# Reviewing a minibinder against the ribonuclease P protein

The target is the protein component of *Streptococcus pneumoniae* ribonuclease P, the enzyme that trims the 5′ leader from precursor tRNA.

Target sequence: MKKNFRVKREKDFKAIFKEGTSFANRKFVVYQLENQKNHFRVGLSVSKKLGNAVTRNQIKRRIRHIIQNAKGSLVEDVDFVVIARKGVETLGYAEMEKNLLHVLKLSKIYREGNGSEKETKVD

Starting 89-residue minibinder: QKYEVSLIDVPLHIVDENGDILILLLALSVIENGEPVEVFANIYPEGDKLIPRHFYANGEEIDMSENAEEIAEIVESVKDYPPDEIEEL

Co-folded model of the target and the binder:
Amino acid sequence: MKKNFRVKREKDFKAIFKEGTSFANRKFVVYQLENQKNHFRVGLSVSKKLGNAVTRNQIKRRIRHIIQNAKGSLVEDVDFVVIARKGVETLGYAEMEKNLLHVLKLSKIYREGNGSEKETKVD
Amino acid sequence: QKYEVSLIDVPLHIVDENGDILILLLALSVIENGEPVEVFANIYPEGDKLIPRHFYANGEEIDMSENAEEIAEIVESVKDYPPDEIEEL
């Protein structure tokens, strides 16, 4: 028997959009909500209009890889959803990484390990 | 003082597992005196309607009340856009 079981995941994502906060740059939107766990949880949305299945899967793989490489620098008490914007499909990996980490920094999810950049106002 | 609002990105119709809308996210271009400003609109389901609630430019919430009719027309034009789902990592 197939189970179409969606109860906890659906409620968690609904809470993020209803009660959370959003941050954006030109390539990504992030919605986030504090959680009571000892680890972060991540959702990902890549619109079908960004490309065919091959293109979307490449974008998804790159985003997963960027988040995995950065996980030691991500806060652990947050649920967040990464939403790819139009234009992300044209980026190489390094540029995608810069844009994703930038929006995660705006949202206070990503903490740079460079102590010289701590609370700097130089931009 | 003529304002123009147009959709500049794929509308994101994010739904739950039952197909019910959680949020509609629009990226808009708002032309003011010949200069485009990117505005993100968060639109929420309230009953049978989709209601714009929050608008952001450069990470800060802004007031788009002067463009409410134009935005409502855009929301209506995209309300049947195919949904996008969230994939857990």

The target's site combines a hydrophobic patch (F13, F17, V29, Y31, I83), a strand edge at V42 and L44, and many lysines and arginines. The binder meets it with a sheet and a C-terminal tail. All structures and outcomes are computed rather than measured, so each statement about binding is a prediction. Every design is built from, and compared with, the best so far, called the working design.

## V75->I + L89->I

Predicted target engagement is comparable to that of the starting design, which stays. Binder I89 keeps leucine's backbone hydrogen bond with target V42 and its packing against V42, L44 and R64. Binder helix position 75 makes no lasting contact either way.

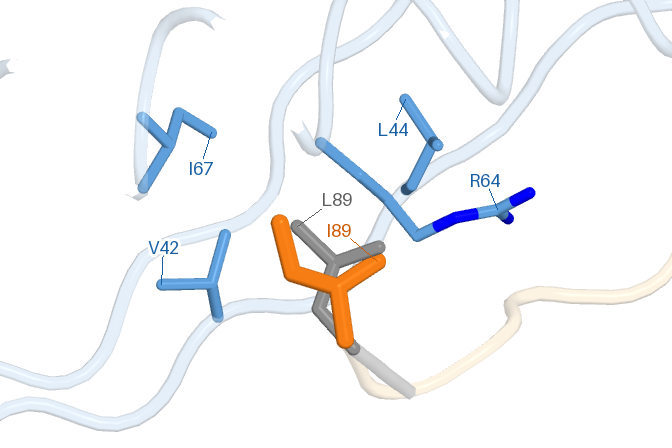
L89->I beside target V42, L44, R64 and I67, with the old side chain gray, the new one orange and target residues blue. Each close-up shows one of several predicted models, with close polar atoms joined by dashes; the description keeps to bonds found in a majority of the models.

## Y56->L + E85->Q

These loop replacements leave predicted affinity about the same and are set aside. Binder L56 rests against target S22, which tyrosine only grazes. Binder position 85 brushes target S45 with or without its charge.

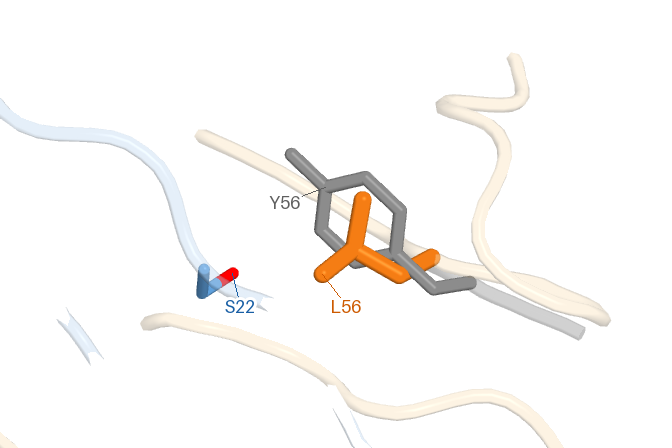
Y56->L beside target S22.

## D84->R

Predicted binding trails that of the working design. In the binder's tail, D84 lies against target S47 and hydrogen-bonds to the K48 backbone. The arginine variant has no reliable placement, perhaps because a long, positive side chain suits this lysine-rich loop poorly. Aspartate stays.

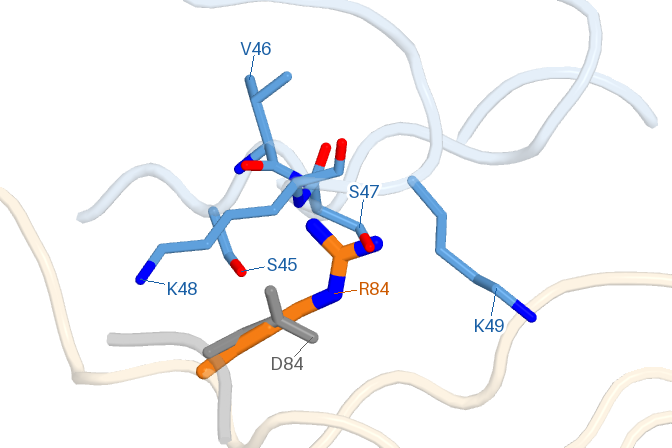
D84->R laid onto the earlier pose, near target S47, K48 and K49.

## I8->T + E85->R

This pair is predicted to be binding-neutral and is not kept. Binder strand position 8 has no stable contact, and R85, like glutamate, only skims target L44 and S45. Such light contact may explain why position 85 accepts negative, neutral and positive residues.

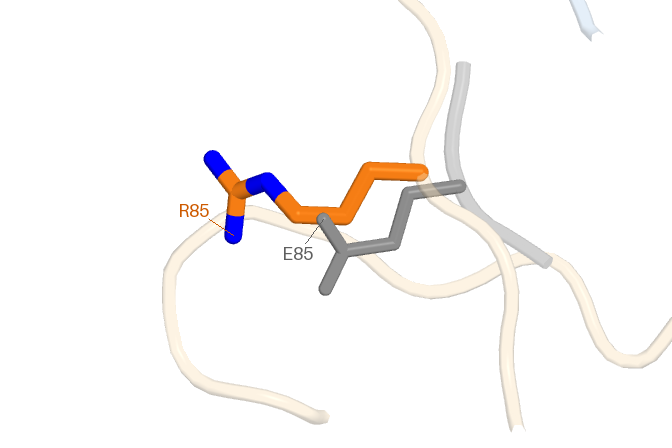
E85->R, with no target residue close enough to draw.

## P11->D + E66->D

This variant is predicted to bind tighter and becomes the working design. On the binder's first strand, D11 forms a salt bridge with target R85 where proline has no steady partner. The pose shifts, and binder D9 trades its bridge with target R85 for one with K49. Binder loop position 66 stays out of contact, so the new charge pairing is the likelier cause, though neither replacement is tested alone.

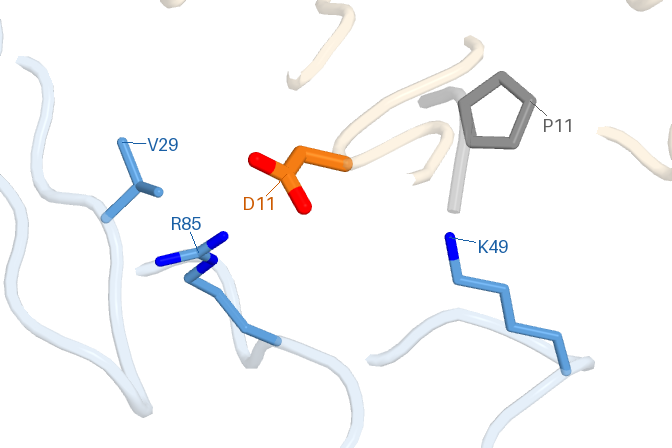
P11->D near target V29, K49 and R85, with the old binder laid onto the new pose.

## D11->M + L89->M

After these replacements, the target is expected to be bound about equally well, and neither is kept. Binder M11 exchanges the salt bridge for packing against target R85, which may compensate for the lost charge. Binder M89 reproduces leucine's contacts.

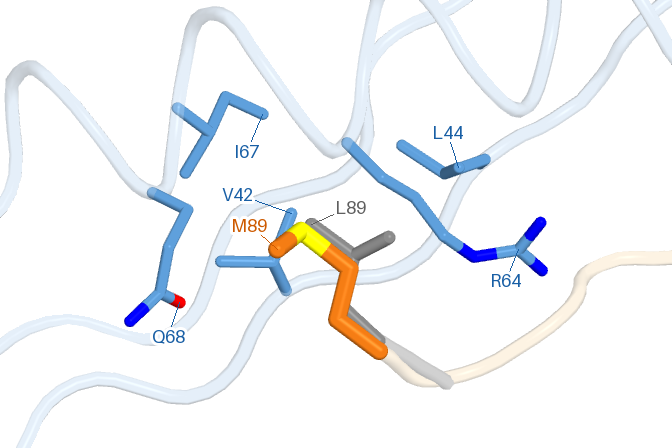
L89->M among target V42, L44, R64 and I67.

## N42->M + Y81->E

Predicted engagement improves, and both replacements carry forward. On the binder's third strand, M42 gives up asparagine's hydrogen bond to target Y31 but packs against both F17 and Y31, plausibly a better match for that aromatic surface. Binder E81 brings a negative charge just within reach of target K49, where tyrosine has no stable contact. Either replacement could contribute.

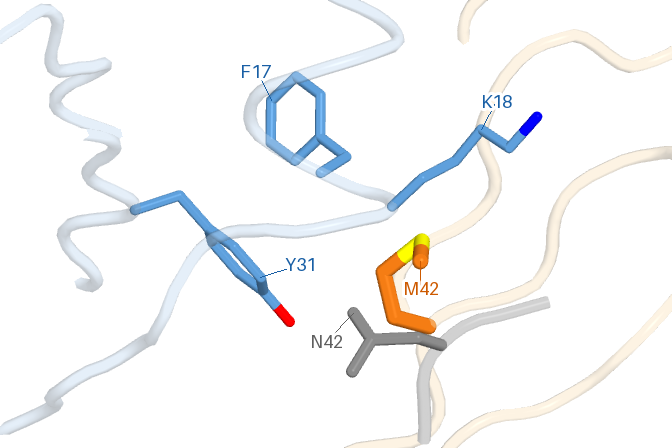
N42->M beside target F17, K18 and Y31.

## D9->P + L25->F

This pair sharply decreases predicted affinity and is dropped. Binder D9 pairs with target K49, and binder L25 fits against target V29 and Y31. The variant cannot be placed with confidence. Proline removes a charge and may distort the strand, while phenylalanine may crowd the patch.

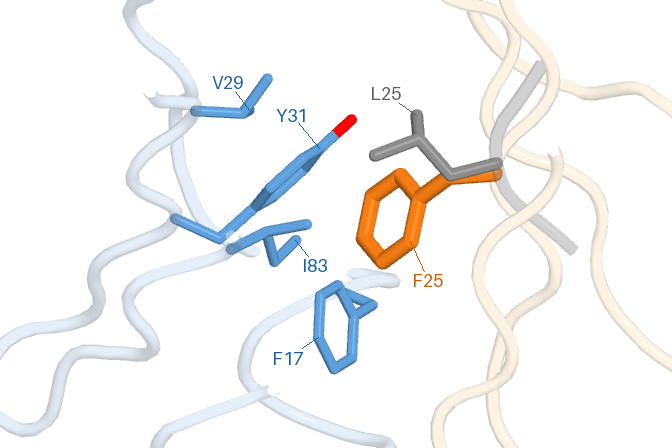
L25->F laid onto the earlier pose, near target F17, V29, Y31 and I83.

## E17->Y

Predicted binding falls far behind the working design, so glutamate stays. Binder loop residue E17 has no persistent contact, and the variant has no dependable pose, so contacts do not explain the loss. Negative charge may be useful near this basic target.

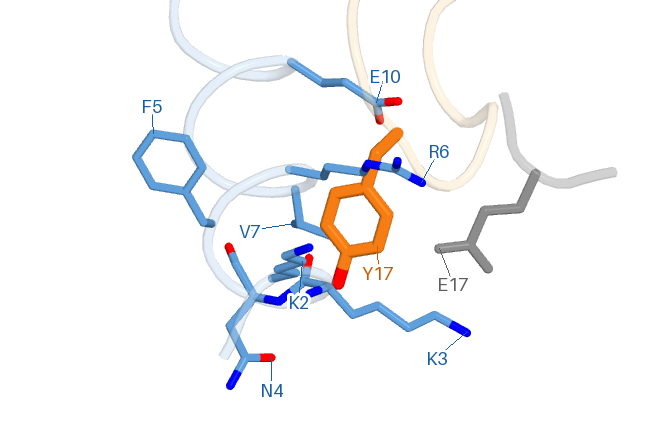
E17->Y laid onto the earlier pose, near target K3, R6 and E10.

## E17->W + F55->L

These replacements greatly hinder predicted binding and are discarded. Binder W17 gains packing against target R6 and E10, while L55, on the binder's fourth strand, loses phenylalanine's light touch on target S22 and Y31. A salt bridge to target K18 and a backbone hydrogen bond to target A24 also disappear, possibly outweighing the gain.

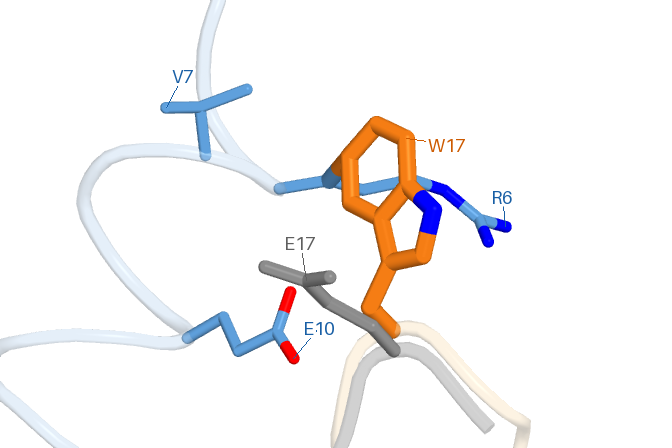
E17->W near target R6, V7 and E10, with the old binder laid onto the new pose.

## L12->E + D84->T

This variant is predicted to bind far more weakly and is not kept. Binder L12 covers target F17 and I83, and binder D84 meets target S47. No trustworthy pose emerges once both are replaced. Placing a charge on the hydrophobic patch is a likely penalty, although threonine may share responsibility.

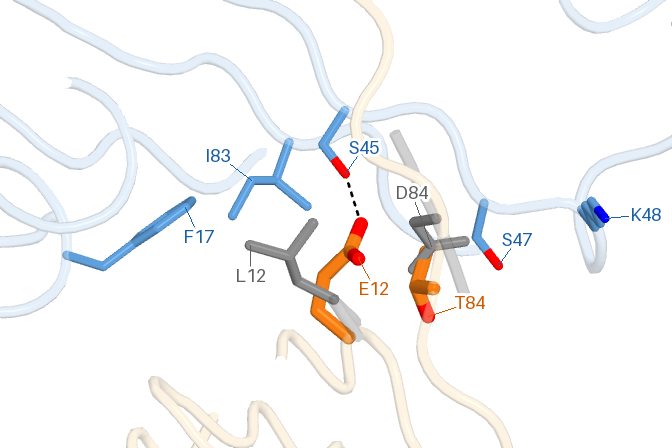
L12->E + D84->T near target F17, S47, K48 and I83.

## Y44->D + E46->W

With these third-strand replacements, the target is expected to be bound much less well, and the working design stands. Binder Y44 and E46 hold target K18 through packing and a salt bridge, respectively. In the shifted pose, binder D44 hydrogen-bonds to target Y31 instead, and binder W46 finds no steady partner. Binder D11 also loses target R85, suggesting that the disruption spreads across the sheet.

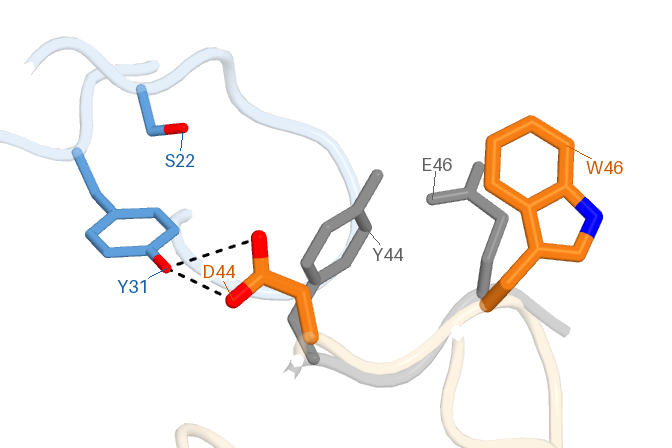
Y44->D + E46->W near target S22 and Y31, with the old binder laid onto the new pose.

## I86->L

Modelled engagement is comparable, and isoleucine stays. In the binder's tail, I86 nestles among target F13, F17, G43 and V81, whereas leucine retains only F13. Gains elsewhere, including a backbone hydrogen bond between binder G59 and target S22, may offset the reduced packing.

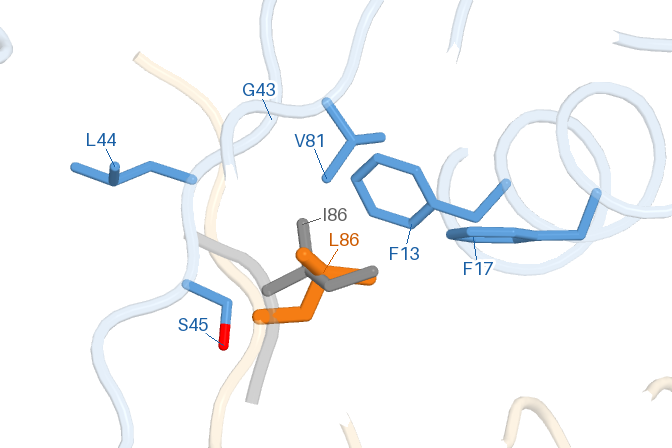
I86->L among target F13, F17, G43 and V81.

## M42->F + G59->Y

The pair decreases predicted affinity and is dropped. Binder F42 only grazes target S22 and Y31, losing methionine's packing on F17 and Y31, perhaps because a rigid ring fits less easily. Binder loop residue Y59 reaches target F23, where glycine skims S22, but hydrogen bonds to the target backbone at K18 and A24 are lost.

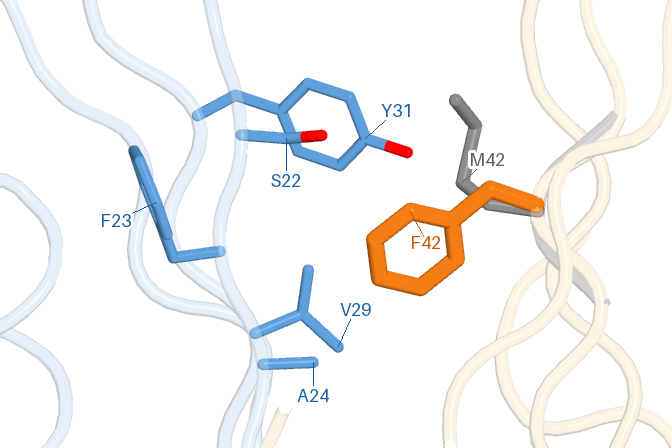
M42->F near target S22, F23 and Y31, with the old binder laid onto the new pose.

## Y44->F

Predicted binding resembles that of the working design, which keeps tyrosine. Either ring lies against target K18, so the hydroxyl appears dispensable. The bridge from binder E46 to that lysine disappears without evident cost.

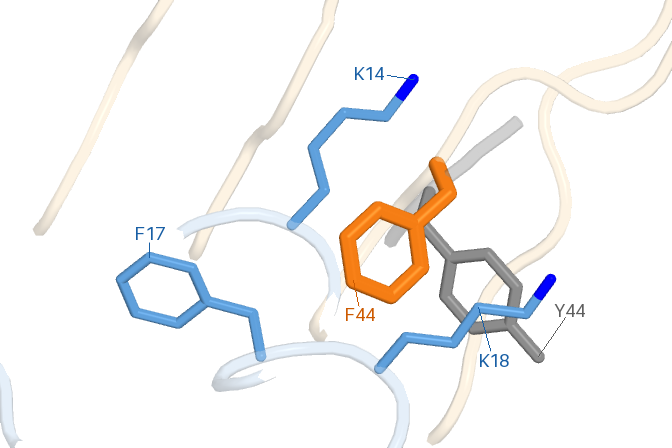
Y44->F beside target K14, F17 and K18.

## L12->Q

This replacement severely hinders predicted binding, and leucine stays. Binder Q12 hydrogen-bonds to target S45 and contacts S47 and I83, but leaves F17. The pose shifts, and binder L25, F40 and M42 each lose packing. As with glutamate here, a polar side chain seems a poor substitute on the hydrophobic patch.

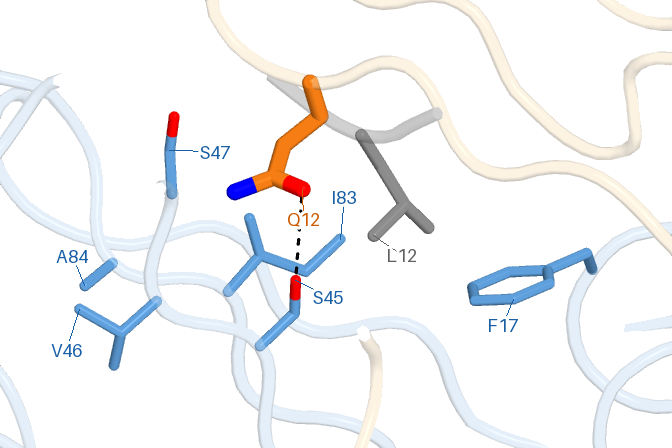
L12->Q near target F17, S45, S47 and I83.

## M42->L + L89->I

This variant is predicted to bind tighter and becomes the working design. Binder L42 still meets target F17 and Y31, and binder I89 still meets target V42, L44 and R64, so the contacts leave the gain unexplained. The neutral result with L89->I in an earlier pairing hints at a better fit at position 42, without isolating it.

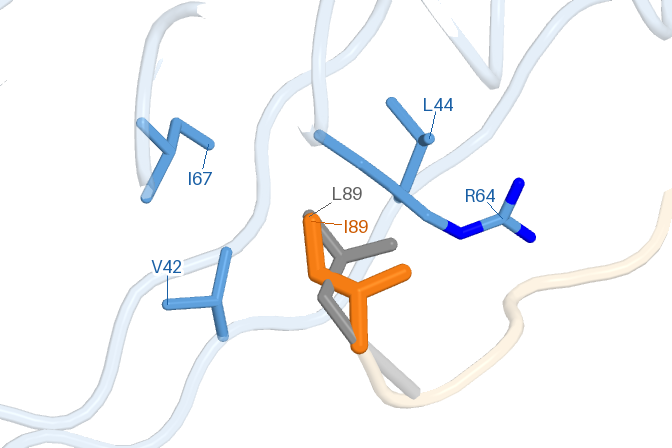
L89->I among target V42, L44, R64 and I67.

## H13->K

Following this first-strand replacement, the target is expected to be bound far better, and lysine is kept. Neither side chain makes a lasting target contact. Binder G59 gains a backbone hydrogen bond with target S22, while binder P45 and F55 lose contacts. The effect may be indirect, and these changes do not account for its size.

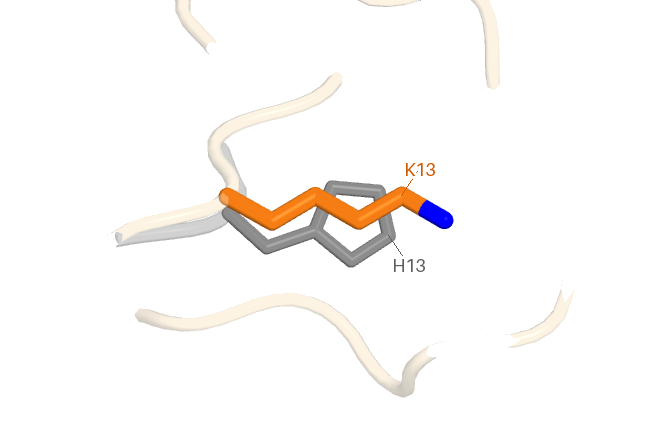
H13->K, with no target residue close enough to draw.

## The final design and what the target wants

The best design carries P11->D + H13->K + N42->L + E66->D + Y81->E + L89->I. It is predicted to bind far better than the start, with a confidently modelled interface.

Final sequence: QKYEVSLIDVDLKIVDENGDILILLLALSVIENGEPVEVFALIYPEGDKLIPRHFYANGEEIDMSDNAEEIAEIVESVKDEPPDEIEEI

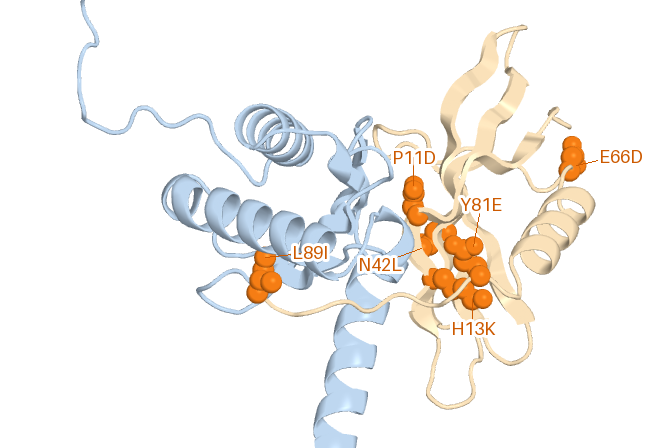
The final complex, with the target pale blue, the binder pale orange and side chains that differ from the start as orange spheres.

The predictions favor aliphatic side chains over the target's F17, Y31 and I83, supplied by binder L12, I23, L25 and L42, with the clearest evidence for L12. The binder's tail pairs its backbone with target V42 and L44 and anchors through hydrophobic positions 86 and 89, both of which tolerate similar residues. Binder position 44 accepts tyrosine or phenylalanine against target K18.

Around this core, the models favor acids facing the target's bases: binder D9 and E81 at target K49, binder D11 and E38 at target R85, binder E17 at target R6, and binder E87 at target K60 and R64. They also favor binder D84 and, for unclear reasons, K13.

In the binder, the predictions argue against polar residues at 12, aromatics at 17 and arginine at 84. D9->P + L25->F, Y44->D + E46->W and M42->F + G59->Y are disfavored too, though that evidence applies only to the pairs.